The target is a DUF3006 family protein from Psychrobacillus.

Target sequence: MKKTYTLDRFDNFFGVFLLRSDESEQLLIPNGLIDNSIKEGDIVEIQKTEYSYDIALLKEETEQIKDKESSLLDQLKNNK

Starting nanobody, numbered sequentially rather than by an antibody scheme: QVQLQESGGGLVQAGGSLRLSCTYSGQTSDLLLFGWFRQAPGKERETVATINYRSGVAQYADAVKGRFTISRDNAKDTVYLEMNSLKPEDTAVYYCASMTFSIVLSEWDNWGQGTQVTVSS

Predicted structure:
Amino acid sequence: MKKTYTLDRFDNFFGVFLLRSDESEQLLIPNGLIDNSIKEGDIVEIQKTEYSYDIALLKEETEQIKDKESSLLDQLKNNK
Amino acid sequence: QVQLQESGGGLVQAGGSLRLSCTYSGQTSDLLLFGWFRQAPGKERETVATINYRSGVAQYADAVKGRFTISRDNAKDTVYLEMNSLKPEDTAVYYCASMTFSIVLSEWDNWGQGTQVTVSS
Repeated sequence: MKKTYTLDRFDNFFGVFLLRSDESEQLLIPNGLIDNSIKEGDIVEIQKTEYSYDIALLKEETEQIKDKESSLLDQLKNNK
Repeated sequence: QVQLQESGGGLVQAGGSLRLSCTYSGQTSDLLLFGWFRQAPGKERETVATINYRSGVAQYADAVKGRFTISRDNAKDTVYLEMNSLKPEDTAVYYCASMTFSIVLSEWDNWGQGTQVTVSS
């Protein structure tokens, strides 16, 4: 079963992923199991495998969130 | 489930070395990590080091990097913490723990009883 997360942050041990349907739920994945191309703020789809996790960047959804945030900031800045 | 037992704690002078052992037994099929934790009186328990059960890749807290080494010996079903250049600040009860795979929530599921490490100045 695949679920969608946002990579919130890294600490010394884990990437901390927040479940997008309920951000009070965290999934901690050891740093060594996270591909270096995945950055904080990325939206990913995660599936448990037998001995690891499959983490796939949802590039289009990540870009859409960044675009929406930029548009919202422009709206707030113009306040008109 | 996995059962964990720590040993090797004791009294050591600052600058000294000590090796802790954590013997594990039981069902290991769902294991992701072993970890060492410590808790000093009046302080919150903190993660010291972790090791991936299958890959052997280790991670460390900043306070212990370059001084502590986590390792495992699968032939002896044991995880080790080699502690060098010990400081009085390293005084704590040390715990071994294990974490299983999860897709929703990651938790340290199994804990040992703890072993006291005391570093005198």

All structures and outcomes below are computational predictions, untested by experiment.

The I103M variant, in CDR3, is compared with the starting design, and its predicted binding proves superior. Ile103 packs against the target's Ile46 and Gln47 and makes a backbone hydrogen bond to Tyr5. Methionine keeps these contacts and also reaches the target's Lys3, Lys48 and Tyr53. Its longer, unbranched side chain probably fits better among the aromatic ring and the aliphatic lysine stems. This variant becomes the running best.

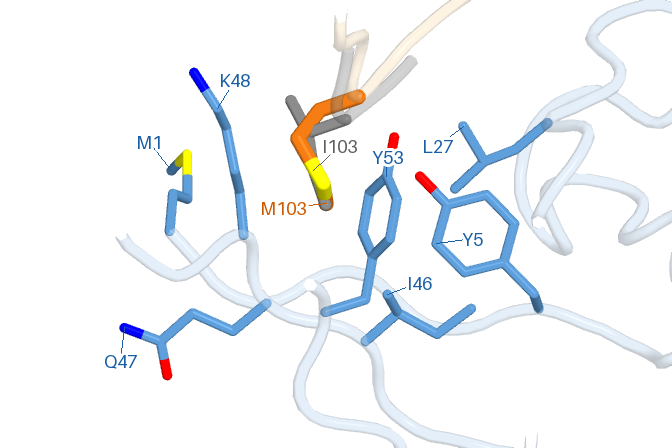
I103M beside target Tyr5, Ile46, Lys48 and Tyr53, with the old side chain gray, the new one orange and target residues blue. These views use one predicted model apiece and draw its polar contacts as dashes; only those that persist from model to model count as bonds in the text.

What D30P does, in CDR1, is sharply reduce predicted binding. Asp30 only grazes the target's Lys48, yet with proline the model finds no reliable pose. So marginal a contact hardly explains the loss, although proline may restrict the loop's backbone or remove a useful charge attraction. Asp30 stays.

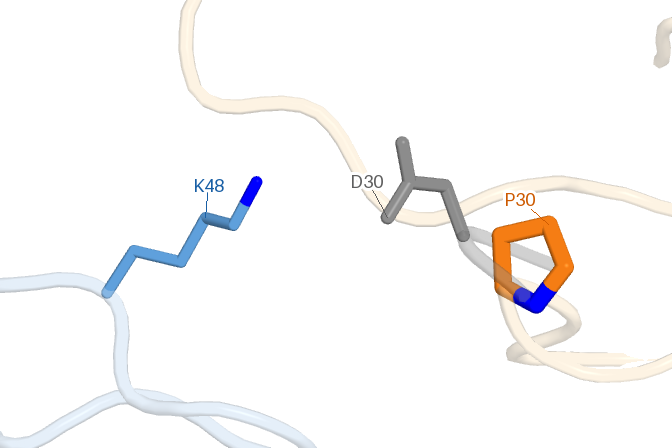
D30P near target Lys48.

With F101K and M103L in CDR3, the binder is predicted to hold the target far more loosely. Phe101 lies against the target's Lys48, Tyr51, Ser52 and Tyr53, next to the surface that Met103 covers, but the variant cannot be placed with confidence. A positive charge beside Lys48 may be unfavorable, and leucine may lack methionine's reach. The effects cannot be separated, and both edits are dropped.

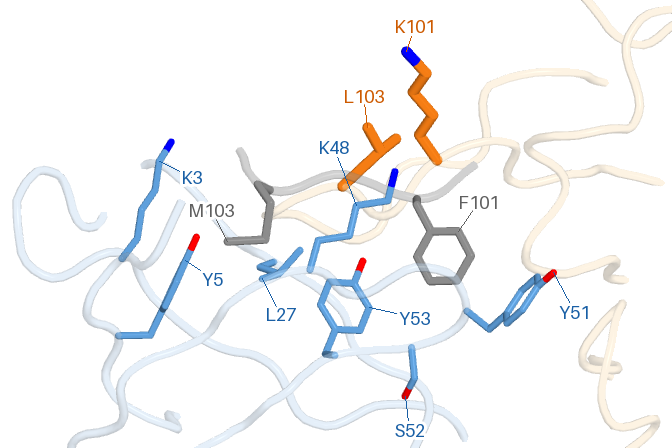
F101K and M103L, laid onto the earlier design's pose, near target Lys3, Lys48, Tyr51 and Tyr53.

Predicted affinity for the W108M variant, also in CDR3, falls steeply. Trp108 packs against the target's Phe14, whereas the methionine variant has no dependable pose. Methionine is hydrophobic too, so the broad, rigid indole ring seems to matter, either for covering Phe14 or for supporting the loop. Trp108 is retained.

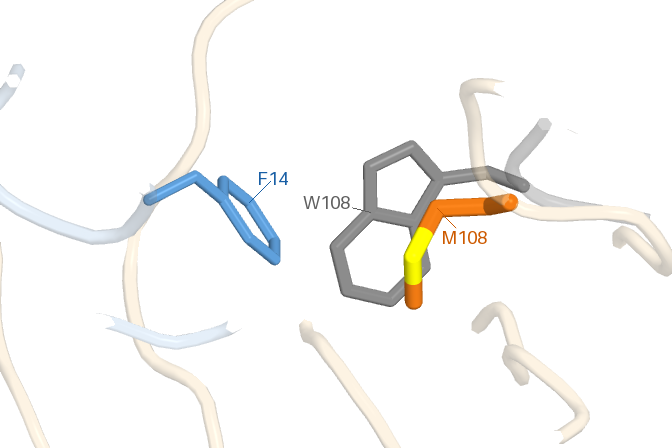
W108M beside target Phe14.

The CDR3 variant carrying F101I and S102T is classed by prediction as affinity-enhancing. Ile101 meets the same target residues as phenylalanine did, namely Lys48, Tyr51, Ser52 and Tyr53, so an aromatic ring appears dispensable here. Thr102 preserves the backbone hydrogen bond to the target's Tyr53, and Met103 gains one to Lys3. The two β-branched residues may favor an extended loop alongside the target's strand, though neither can be credited alone. Both join the running best.

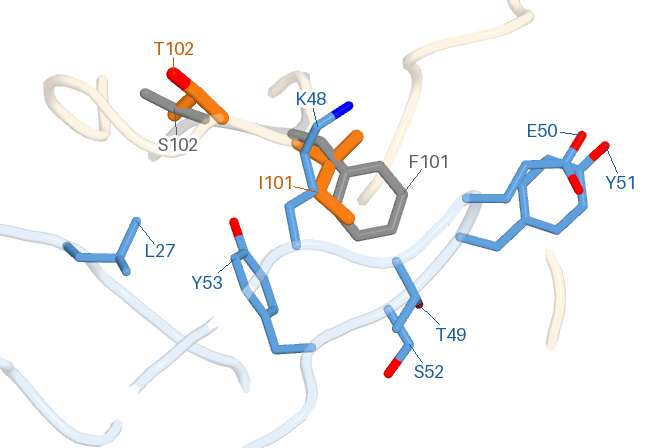
F101I and S102T near target Lys48, Tyr51, Ser52 and Tyr53.

After L32D in CDR1 and Q59L in CDR2, predicted affinity stands far below that of the running best. Leu32 rests on the target's Pro30 and Gln59 on its Phe13, but the variant yields no trustworthy complex. Aspartate is a poor partner for a nonpolar proline ring, which offers one explanation, although Q59L may also contribute. Neither is kept.

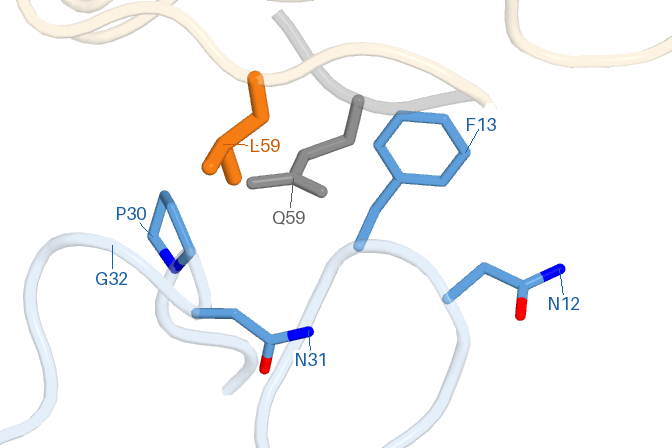
Q59L near target Asn12, Phe13 and Pro30.

Set against the running best, the CDR3 variant with T102I and S106N shows inferior predicted binding. Ile102 still bonds through its backbone to the target's Tyr53. Asn106 retains serine's packing and hydrogen bond with target Leu28, but loses the packing on Leu27 and the backbone-to-backbone bond with Gln26. Met103 also loses its bond to the target's Lys3. A small serine may let the backbones approach more closely, but its role is not isolated. Both edits are discarded.

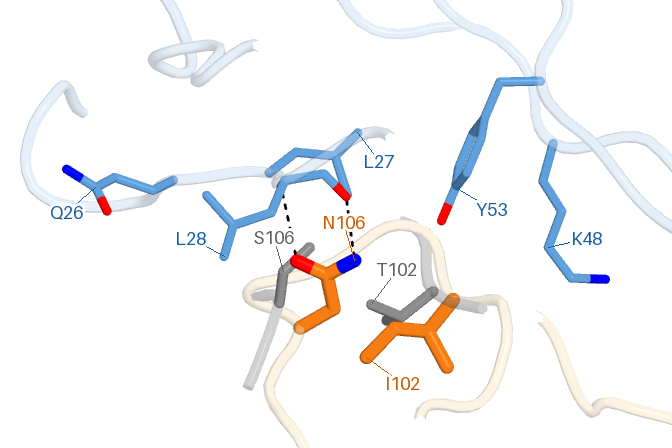
T102I and S106N near target Gln26, Leu27, Leu28 and Tyr53.

The effect of L105N, in CDR3, is to boost predicted binding. Leu105 packs against the target's Glu25 and Gln26. Asparagine stays against Glu25 and forms a hydrogen bond to the backbone of Gln26. A small amide plausibly suits this polar strand edge better than leucine, whose side chain cannot form hydrogen bonds. The running best now carries Asn105.

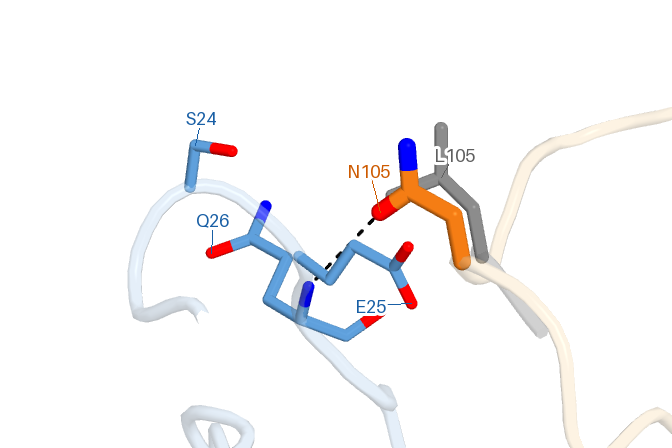
L105N beside target Ser24, Glu25 and Gln26.

Once T50F in CDR2 and T102W in CDR3 are introduced, the binder is expected to bind much more loosely. Thr50 packs on the target's Phe13, and Thr102 makes the backbone bond to Tyr53. With large aromatic residues at both positions, no convincing pose emerges. Crowding at either site could be responsible, and both threonines remain.

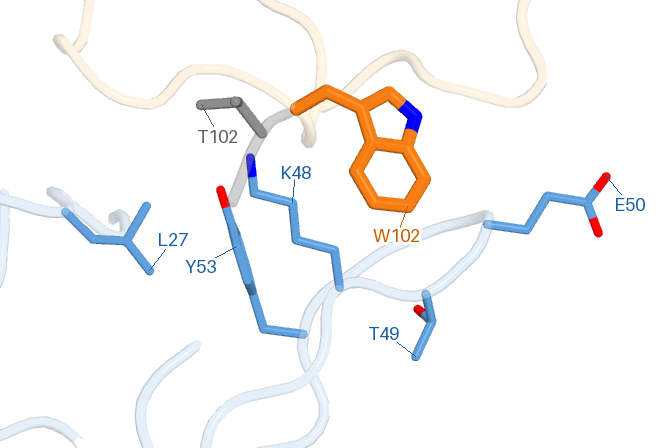
T102W near target Leu27, Lys48 and Tyr53.

For the variant combining L33D in CDR1 with T102E and N105H in CDR3, predicted affinity goes down sharply. The binder's Leu33 touches the target's Phe14 and Pro30, whereas aspartate keeps only Pro30. Glu102 maintains the backbone bond to target Tyr53, and His105 bonds to Glu25 instead of the Gln26 backbone. Elsewhere, Tyr60 loses its backbone bond to target Asn12, Val104 gains packing on Glu25, and Met103 moves its backbone bond from Lys3 to Tyr5 while ceasing to pack on Tyr5. A charge on the nonpolar Phe14 surface is a likely cost, though not an isolated one. None of these edits is kept.

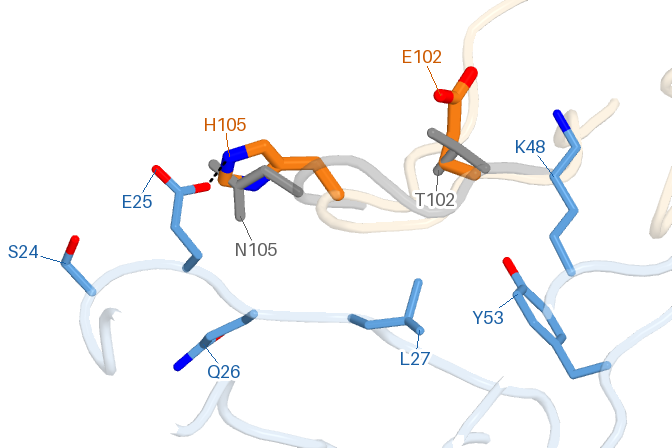
T102E and N105H near target Glu25, Gln26 and Tyr53.

The R54N variant, in CDR2, is classed as affinity-reducing in the prediction. Both arginine and asparagine pack on the target's Tyr51, but the framework residues Tyr60 and Asp62 lose their hydrogen bonds to target Asn12. The backbone bond of Met103 again shifts from Lys3 to Tyr5. Arginine's length and flat, cationic end may engage the tyrosine ring better and steady the whole pose. Arg54 stays.

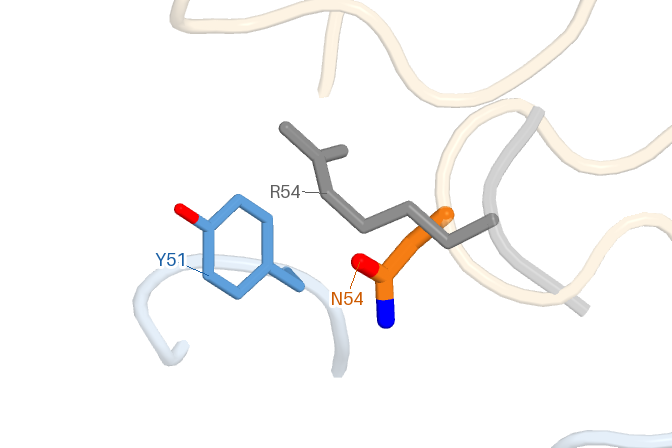
R54N beside target Tyr51.

With L33R in CDR1, predicted affinity lies well below that of the running best. Leucine's packing on the target's Phe14 and Pro30 gives way to a complex that cannot be modelled with confidence. Together with the earlier variant containing L33D, this suggests that the site prefers a compact hydrophobic residue to a charge of either sign. The leucine is retained.

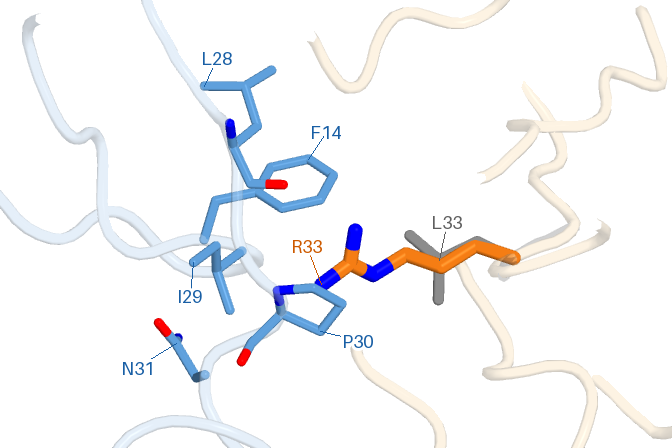
L33R, laid onto the earlier design's pose, near target Phe14 and Pro30.

When N52L in CDR2 is combined with T102Q and V104G in CDR3, predicted binding is superior to that of the running best. Asn52 barely reaches the target's Leu33, while leucine packs against target Pro30, Gly32 and Leu33, around the start of a helix. Gln102 keeps the backbone bond to target Tyr53. Val104 only brushes the target's Lys3, and glycine is similarly peripheral, near Tyr5 and Glu25 to Leu27. Met103 loses its bond to Lys3. The added hydrophobic packing is the most visible gain, but the credit cannot be assigned to one edit. All three enter the running best.

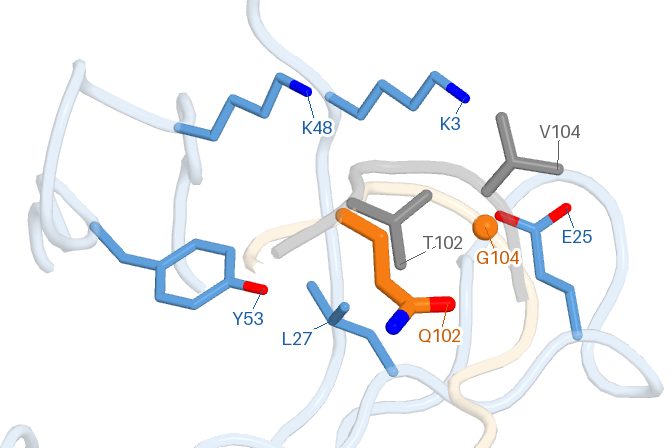
T102Q and V104G near target Lys3, Glu25, Leu27 and Tyr53.

Together, L32R in CDR1 and N105M in CDR3 greatly reduce predicted binding. Leu32 covers the target's Pro30, and Asn105 bonds to the Gln26 backbone, but the variant has no reliable pose. As in the variant containing L32D, a charge replaces a nonpolar contact, and methionine also cannot reproduce the amide's hydrogen bond. Either could contribute, and neither edit is kept.

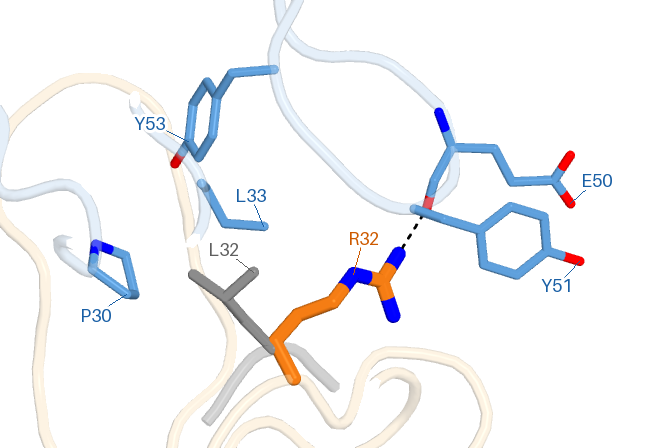
L32R near target Pro30, Leu33 and Tyr51.

With S29K in CDR1 and N105V in CDR3, the binder is predicted to bind about as before. Ser29 skims the target's Glu50 and Tyr51, and lysine skims only Tyr51. Val105 packs on target Glu25 without the hydrogen bond to Gln26. That bond therefore seems dispensable, unless Lys29 compensates, and the earlier gain from L105N may partly reflect a smaller side chain. The running best is unchanged.

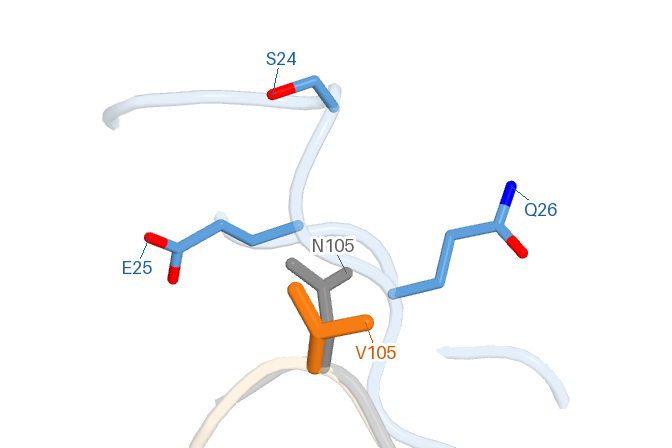
N105V beside target Ser24, Glu25 and Gln26.

Predicted affinity for the CDR2 variant with L52F and V57L drops steeply. Phe52 contacts the same target residues as leucine, Pro30, Gly32 and Leu33. Val57 lightly touches target Gly32, whereas Leu57 makes no consistent contact, and Tyr60 loses its backbone bond to Asn12. The extra bulk may displace this side of the binder, although the contacts do not fully explain so large a loss. Both edits are dropped.

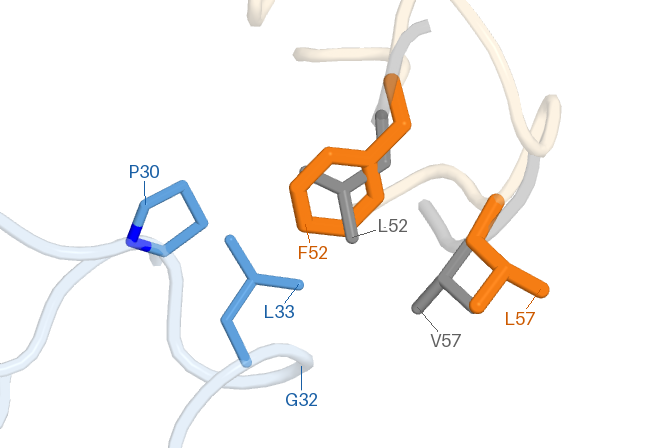
L52F and V57L near target Pro30, Gly32 and Leu33.

The best design overall carries N52L, F101I, S102Q, I103M, V104G and L105N. It has a confidently modelled interface and is predicted to bind far better than the starting nanobody.

Final sequence: QVQLQESGGGLVQAGGSLRLSCTYSGQTSDLLLFGWFRQAPGKERETVATILYRSGVAQYADAVKGRFTISRDNAKDTVYLEMNSLKPEDTAVYYCASMTIQMGNSEWDNWGQGTQVTVSS

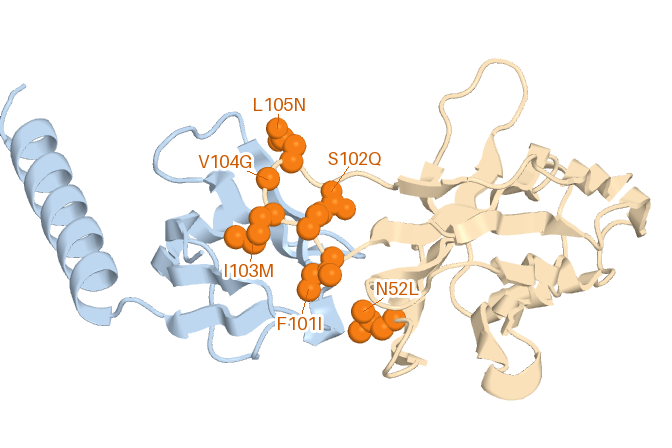
The final complex, with the target pale blue, the binder pale orange and side chains that differ from the start as orange spheres.

Against this target, the predictions favor a CDR3 that combines hydrophobic packing with backbone hydrogen bonds. Isoleucine serves at binder position 101, against the target's Lys48 and Tyr51 to Tyr53, and flexible methionine at 103 spans target Lys3, Tyr5, Ile46, Lys48 and Tyr53. Position 102 bonds to target Tyr53 through its backbone and accepts serine, threonine or glutamine. Small residues, Asn105 and Ser106, suit the target's strand from Glu25 to Leu28.

The target's Phe14, Pro30 and adjoining helix favor nonpolar cover, supplied by binder leucines at 32, 33 and 52, with Met99 and the large ring of Trp108. Arg54 is preferred to asparagine against target Tyr51. The binder's Thr47, Thr50 and Gln59 pack on target Phe13, while Tyr60 and Asp62 bond to Asn12.

The predictions argue most directly against proline at binder position 30, methionine at 108 and arginine at 33. Evidence from combined edits also cautions against charges at 32 or 101, aspartate at 33, and added bulk at 50, 52, 57 or 106, as well as tryptophan at 102.